The target is a Streptomyces killer toxin-like beta/gamma crystallin domain-containing protein from Nonomuraea.

Target sequence: MRKRSATLAAAAFALGFTGLTATPALAIDNVVCRDGAGFTEIHNEKRHCFANAGSADVYIADVYKINAGNNNITIIYGEYPNQNHNFKSIQINKWGEETFNPRIFVQDVIIK

Starting nanobody, numbered sequentially along the chain: QVQLVESGGGLVQAGGSLRLSCAASGSTDSILQMGWYRQAPGKERELVAAIRTYSDRTYYADSVKGRFTISRDNAKNTVYLQMNSLKPEDTAVYYCAALTSRTSYNYWGQGTQVTVSS

This is the structural model for those sequences.
Amino acid sequence: MRKRSATLAAAAFALGFTGLTATPALAIDNVVCRDGAGFTEIHNEKRHCFANAGSADVYIADVYKINAGNNNITIIYGEYPNQNHNFKSIQINKWGEETFNPRIFVQDVIIK
Amino acid sequence: QVQLVESGGGLVQAGGSLRLSCAASGSTDSILQMGWYRQAPGKERELVAAIRTYSDRTYYADSVKGRFTISRDNAKNTVYLQMNSLKPEDTAVYYCAALTSRTSYNYWGQGTQVTVSS
């Protein structure tokens, strides 16, 4: 019985990429959310948290809110129904928040 | 801000090839994506191809996949659209577009006409 296996439940988000180790220094990470950690947060029906500088193709649908956290970020997004054809961008400064009504489709997150 | 100058349009027979160029100037360090849109008479402007400047990831409309190739010159703020196996349905005004981190909308060129005759 590996009670230490409880840590596995918290760290399993890098499925499919964990074996590559090519990473955290140059790639933005999708991380387990923690209040007060200063992560960039993208909100739809779920809370998606990101750390470290870099860019990622995230493809998160139905986003209504983005918190920059302790990061200056740029988001590339689309507006429905043409979300994959008419791209827009927004820059959000540290601790800034943007809300979206109607909701948006987030294509890329860039953390500087 | 950003200025875009297209070139390379013209008249070409079906099955032929054409290469469009778009040179960007101004505040080019803020450009996140460059691409090509087209608009035929009576139709909405549609994305043809785009390329991210920070990752070189590309996007293509289904109607042009396998026939068109977008590329970027790393040292020049210039993108190219190689158009092969051209069809009359490709006839349109082709616009260069640049998406920047500074604004939520694209900057647009003036457009270049491509006419494909049968």

Every structure and outcome here comes from computational prediction, not from measurement.

Mutant 1 introduces Arg57Leu and Leu99Trp into the starting nanobody, the first incumbent, and predicted binding is greatly reduced. Leucine cannot make the salt bridges that Arg57, in CDR2, forms with target Asp57 and Asp108. In CDR3, tryptophan may be too bulky where Leu99 rests against target Phe87, Lys88 and Ser89. The mutant cannot be placed reliably on the target, so both explanations are tentative.

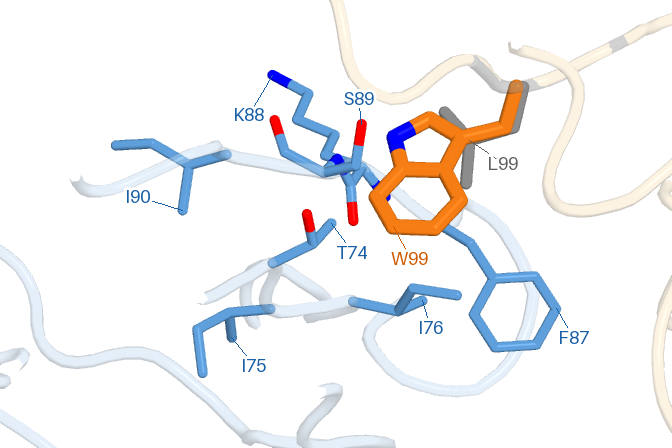
Leu99Trp overlaid on the incumbent's pose near target Phe87, Lys88 and Ser89, with the old side chain gray, the new one orange and target residues blue. Dashes in these pictures mark polar contacts in a single prediction; the text follows the consensus of the predictions, so the two can differ.

Mutant 2 combines Gln33Met in CDR1 with Leu99Ala, Thr100Asp and Ser104Lys in CDR3. The modelled interaction gets much weaker, and no dependable binding geometry emerges. In the incumbent, Gln33 and Leu99 both lean on target Phe87, while the backbone of Thr100 hydrogen-bonds to target Ser89. Alanine may leave a gap here, but its effect cannot be separated from the others.

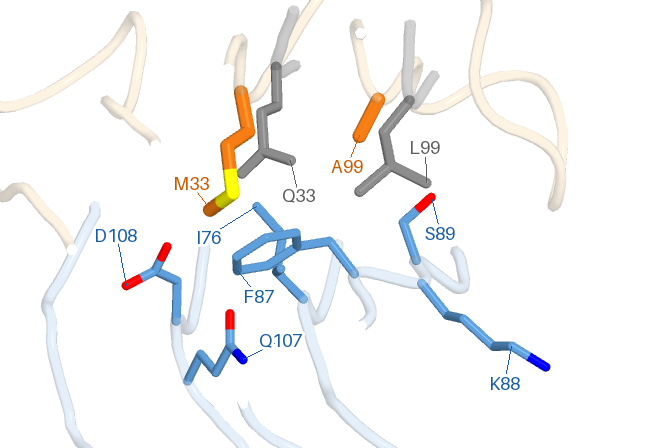
Leu99Ala and Gln33Met beside target Ile76, Phe87, Lys88 and Ser89.

Mutant 3 carries Gln33Glu and the CDR2 substitutions Arg52His, Arg57Lys and Tyr59Asn. Predicted binding falls sharply, leaving the nanobody's placement uncertain. The incumbent's Arg52 lies against target Ile76 and pairs with target Asp108, a salt bridge that a shorter, mostly neutral histidine would probably lose. Asparagine also removes the binder Tyr59 ring that meets target Phe87.

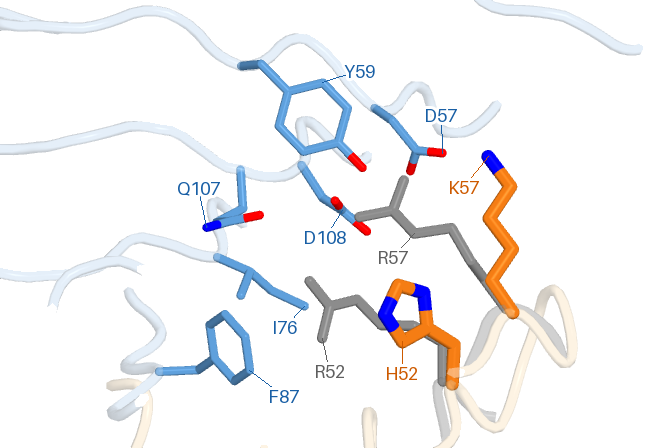
Arg57Lys and Arg52His overlaid on the incumbent's pose, with target Asp57, Tyr59, Ile76 and Asp108.

Mutant 4, with Tyr54Trp and Leu99Asp, has a far weaker modelled interaction. Tyr54, in CDR2, sits against target Ser55, Ile76, Asp108 and Ile110, where a larger ring might not fit. Aspartate would put a charge beside target Phe87, where leucine offers a nonpolar surface. Without a trustworthy model of the complex, neither suspicion can be checked.

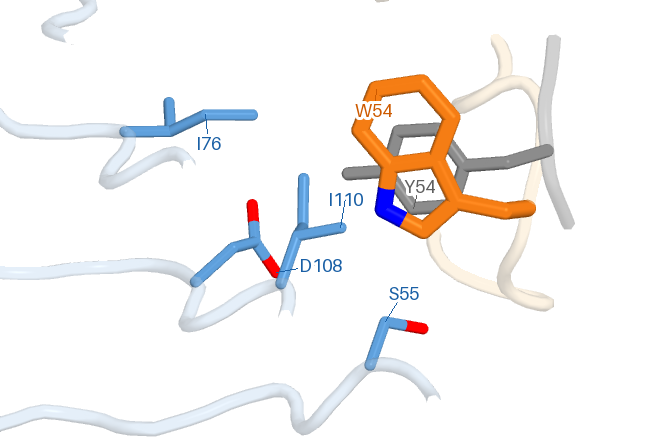
Tyr54Trp among target Ser55, Ile76, Asp108 and Ile110.

In mutant 5, the substitutions are Gln33Tyr, Arg52His, Tyr54Trp and Ser104Thr. Predicted binding is again greatly reduced, with no reliable pose. Both Arg52 and Tyr54 make polar contacts with target Asp108 in the incumbent, so replacing them together may deprive that carboxylate of partners.

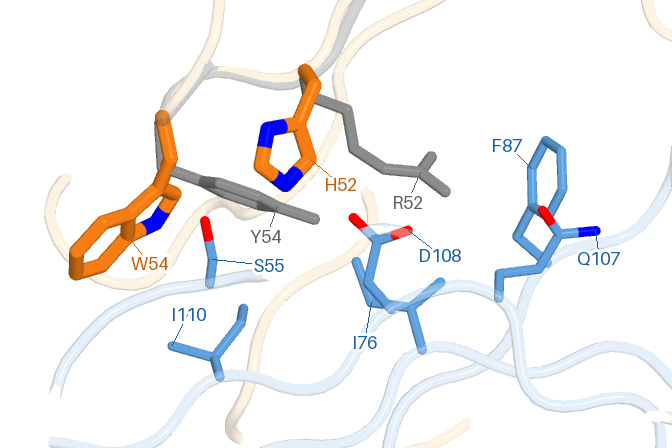
Tyr54Trp and Arg52His overlaid on the incumbent's pose near target Ile76, Gln107, Asp108 and Ile110.

Mutant 6 pairs Tyr54His with Thr103Leu, and predicted binding is essentially unchanged. Histidine still touches target Ser55 and Ile110 but gives up Ile76 and Asp108, and binder position 103 loses its backbone hydrogen bond to target Ser89. Binder Arg52 may compensate, gaining a hydrogen bond to target Gln107 and closer contact with Asp108. The starting nanobody remains the incumbent.

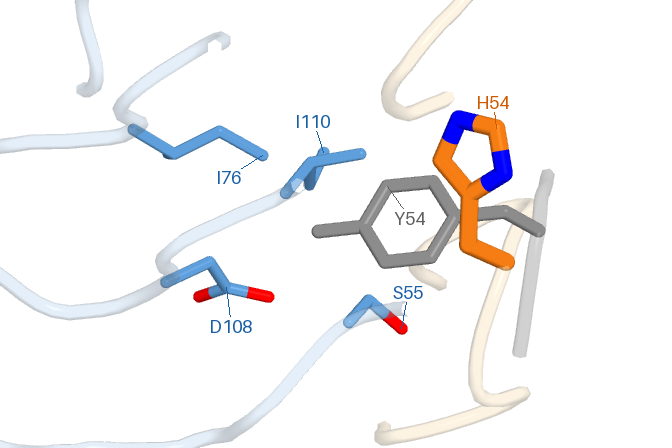
Tyr54His with target Ser55, Ile76, Asp108 and Ile110.

Mutant 7 brings together Tyr54Phe, Ser55Asn, Ser101Glu and Tyr105Asp. The modelled interaction gets stronger, and all four pass into the new incumbent. Where Ser101 only grazes the target, Glu101 forms a salt bridge with target Lys112, hydrogen-bonds to Thr74 and rests against Gln91. Asp105 turns a position without steady contact into a salt-bridge partner for target Lys88.

In CDR2, Phe54 keeps the tyrosine's ring contacts without its hydrogen bond, Asn55 brushes target Asp57, and Arg57 loses its salt bridge to target Asp108. Matching CDR3 acids to target lysines is a plausible source of the gain, although no substitution is tested alone.

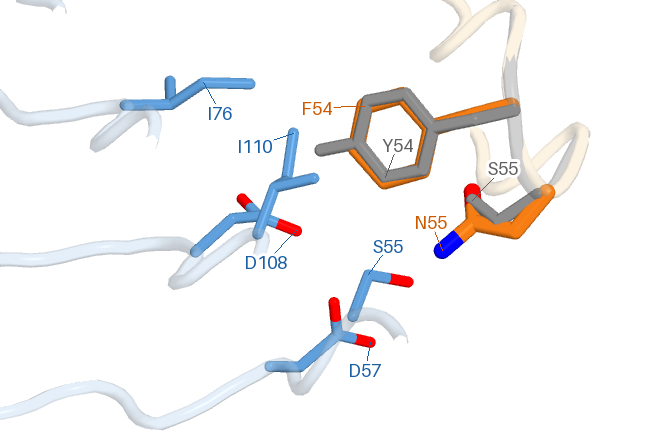
Tyr54Phe and Ser55Asn near target Ser55, Asp57, Ile76, Asp108 and Ile110.

Mutant 8 adds Tyr59Ile and Thr103Lys; predicted binding is improved, making it the incumbent. Ile59 gives up a hydrogen bond to the target's own Tyr59 but stays against target Phe87, a suitable neighbour for an aliphatic side chain. Lys103 keeps the backbone hydrogen bond to target Ser89. Binder Leu32 now reaches target Thr74, and binder Leu99 reaches target Ile76, suggesting a snugger overall fit.

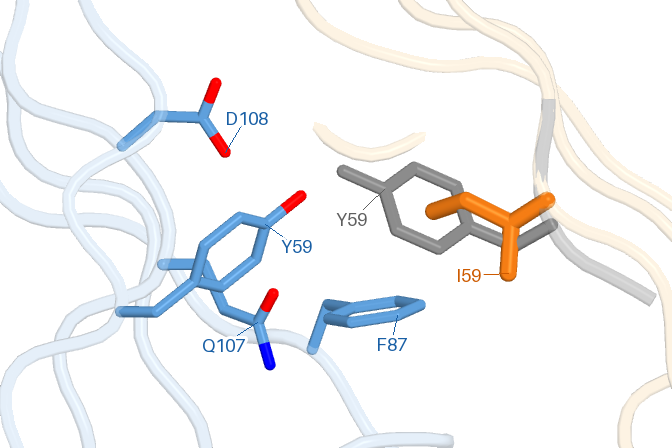
Binder Tyr59Ile alongside target Tyr59, Phe87, Gln107 and Asp108.

With Phe54Tyr, Leu99Ile, Glu101Ile and Arg102Thr, mutant 9 shows greatly reduced predicted binding. Tyr54 restores the hydrogen bond to target Asp108, but Ile101 loses the polar links to target Thr74 and Lys112. Whereas Leu99 spans target Ile76, Phe87, Lys88 and Ser89, Ile99 touches only Phe87, perhaps because it branches closer to the backbone. Neither residue at binder position 102 makes steady contact, so the losses at 99 and 101 are the likelier causes.

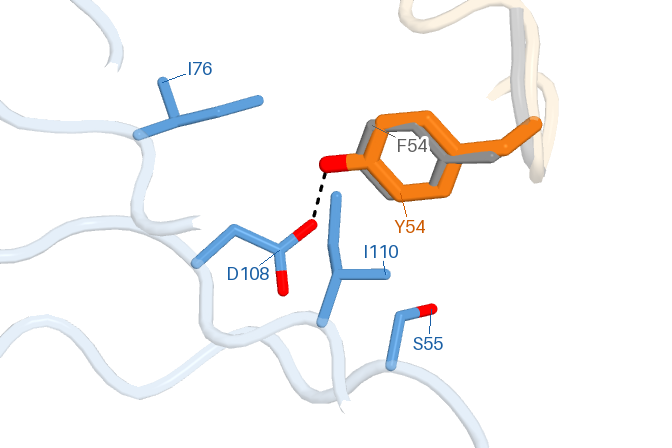
Phe54Tyr beside target Ser55, Ile76, Asp108 and Ile110.

Mutant 10 contains Arg57Gln and Glu101Leu, and the modelled interaction gets much weaker. Gln57 replaces the salt bridge to target Asp57 with a hydrogen bond. Leu101 still lies against target Thr74 and Gln91 but cannot hydrogen-bond to Thr74 or pair with Lys112. Lost charge pairing may explain the drop, though this mutant alone cannot show which site matters more.

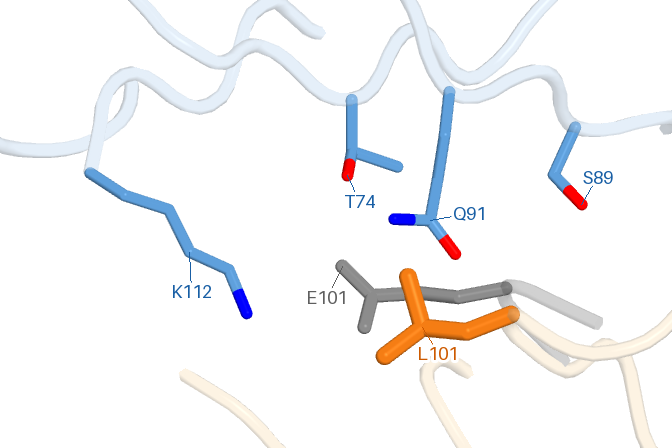
Glu101Leu with target Thr74, Ser89, Gln91 and Lys112.

Mutant 11 alters CDR3 through Arg102Thr and Asn106Leu. Predicted binding is improved, and both substitutions join the incumbent. Thr102 just brushes target Gln91, where arginine has no steady contact, and Leu106 only skims target Phe87, as asparagine does. These contacts do not explain the gain. It may be indirect, since binder Arg52 acquires a hydrogen bond to target Gln107.

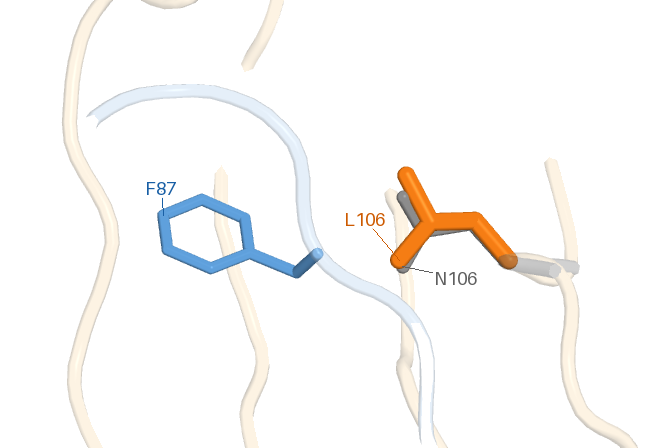
Asn106Leu near target Phe87.

In mutant 12, Arg57Tyr and Asp105Glu make the modelled interaction weaker. The incumbent's Arg57 rests against target Asp57, now without a salt bridge, whereas tyrosine leaves that residue and merely grazes target Tyr59. Glu105 keeps the salt bridge to target Lys88 and adds packing there. Binder Arg52 gains a salt bridge to target Asp57 but leaves Ile76, so the cost may lie in rearranged CDR2 contacts.

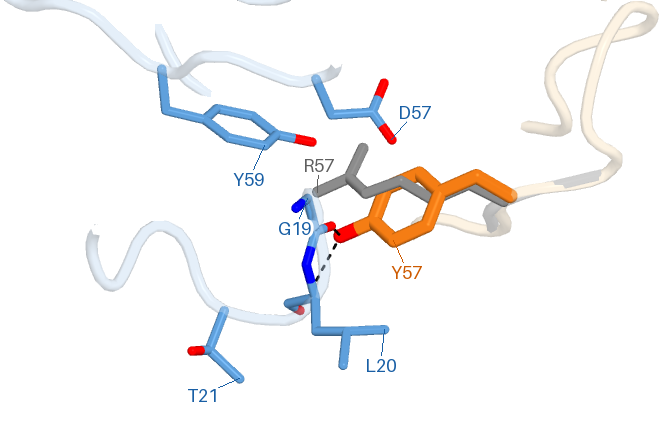
Arg57Tyr beside target Asp57 and Tyr59.

Mutant 13 carries Leu99Lys and Asp105Leu. Predicted binding drops steeply, and the nanobody shifts on the target. Lys99 touches target Phe87 and hydrogen-bonds to its backbone but loses leucine's wider reach, while Leu105 cannot pair with target Lys88. The disturbance extends to the binder's framework, where Tyr37 loses its hydrogen bond to the target His85 backbone and Leu47 parts from target Phe87. New hydrogen bonds elsewhere apparently do not compensate.

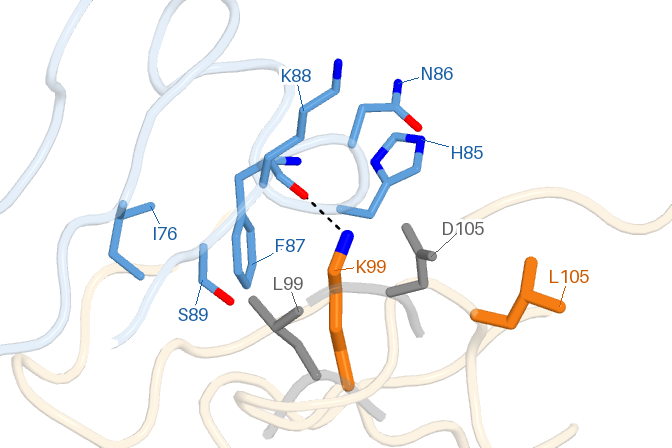
Leu99Lys and Asp105Leu with target Ile76 and His85 through Ser89.

Mutant 14 combines Arg57Gln with Ser104Gln and leaves predicted binding about the same, so the incumbent stays. Gln57 exchanges packing against target Asp57 for a hydrogen bond. Gln104 preserves the main-chain hydrogen bond with target Ser89, while also hydrogen-bonding to target Tyr77 and touching Lys88. The tolerance of Arg57Gln points to Glu101Leu as the main liability in mutant 10, although the background differs and Gln104 could mask a cost.

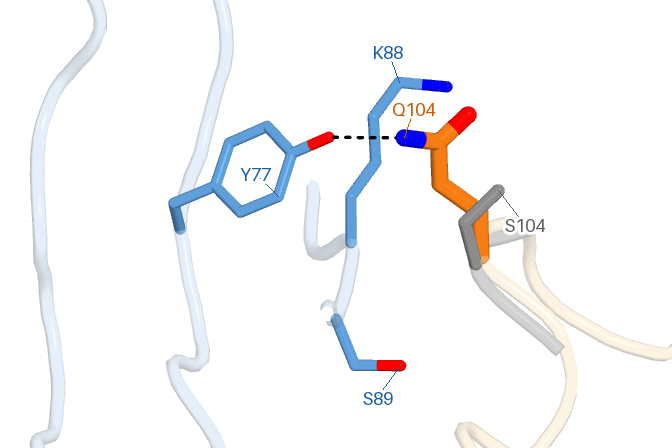
Ser104Gln alongside target Tyr77, Lys88 and Ser89.

For mutant 15, with Arg57Lys, Leu99Lys, Ser104Asp and Asp105Ser, the modelled interaction is far weaker. Lys57 forms a salt bridge with target Asp57 and a hydrogen bond with target Tyr59, but Lys99 again engages only target Phe87. Asp104 and Ser105 lose the links to target Ser89 and Lys88, and the same framework contacts vanish as in mutant 13. A loosened CDR3 probably outweighs the added CDR2 contacts.

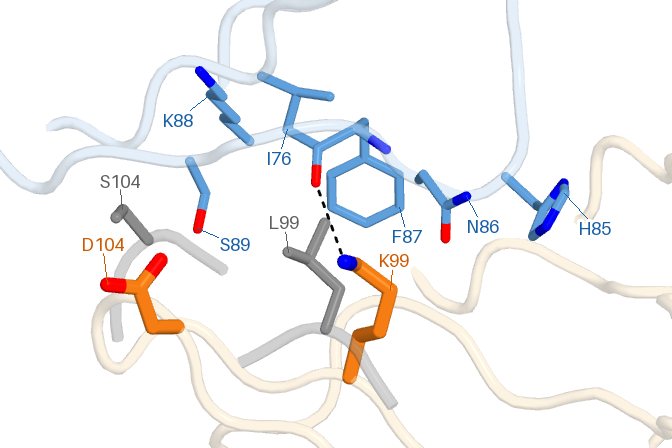
Leu99Lys and Ser104Asp near target Ile76, Phe87, Lys88 and Ser89.

Mutant 16 introduces Gln33Pro, Arg52Glu, Ser104Ile and Leu106Ile. Predicted binding is greatly reduced, and the complex is too uncertain to assign new contacts. Glutamate reverses the charge of Arg52, which engages target Ile76, Gln107 and Asp108, and could be repelled by that aspartate. Proline may also distort CDR1 where Gln33 meets target Phe87.

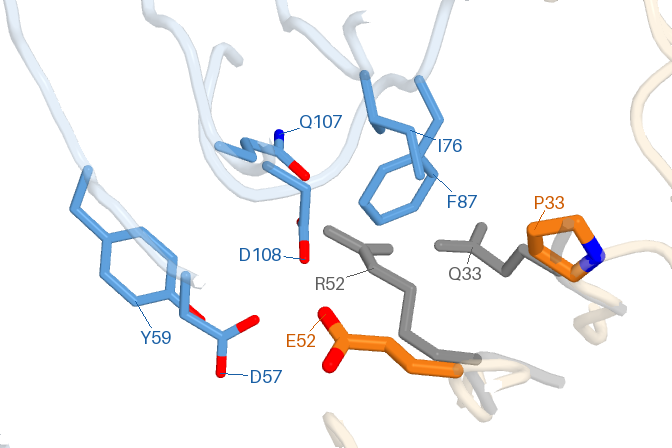
Arg52Glu and Gln33Pro overlaid on the incumbent's pose, with target Ile76, Phe87, Gln107 and Asp108.

The best design overall is mutant 11, with a confidently modelled interface and predicted binding greatly improved over the start. It carries Tyr54Phe, Ser55Asn, Tyr59Ile, Ser101Glu, Arg102Thr, Thr103Lys, Tyr105Asp and Asn106Leu.

Final sequence: QVQLVESGGGLVQAGGSLRLSCAASGSTDSILQMGWYRQAPGKERELVAAIRTFNDRTIYADSVKGRFTISRDNAKNTVYLQMNSLKPEDTAVYYCAALTETKSDLYWGQGTQVTVSS

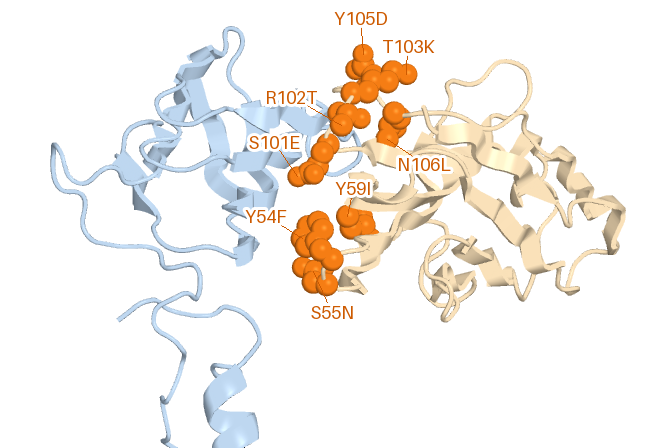
The whole final complex, with the target pale blue, the binder pale orange and side chains that differ from the start as orange spheres.

Because every mutant combines substitutions, preferences at single positions are inferences. The predictions favor a binder that covers target Ile76 and Phe87 with mostly nonpolar side chains: Leu32, Leu47, Ile59 and especially Leu99, assisted by Gln33. They also favor arginine at binder position 52 facing target Asp108, a ring such as phenylalanine at 54, and acidic side chains at 101 and 105 facing target Lys112 and Lys88. Hydrogen bonds tie the binder backbone at 100, 103 and 104 to target Ser89, and binder Tyr37 to the target His85 backbone.

Binder positions 57 and 104 appear to accept glutamine, at least together. The changes to avoid are those that recur in mutants with much weaker predicted binding: replacing the binder's Leu99, Arg52 or Gln33, enlarging position 54 to tryptophan, or trading the acids at 101 and 105 for uncharged side chains.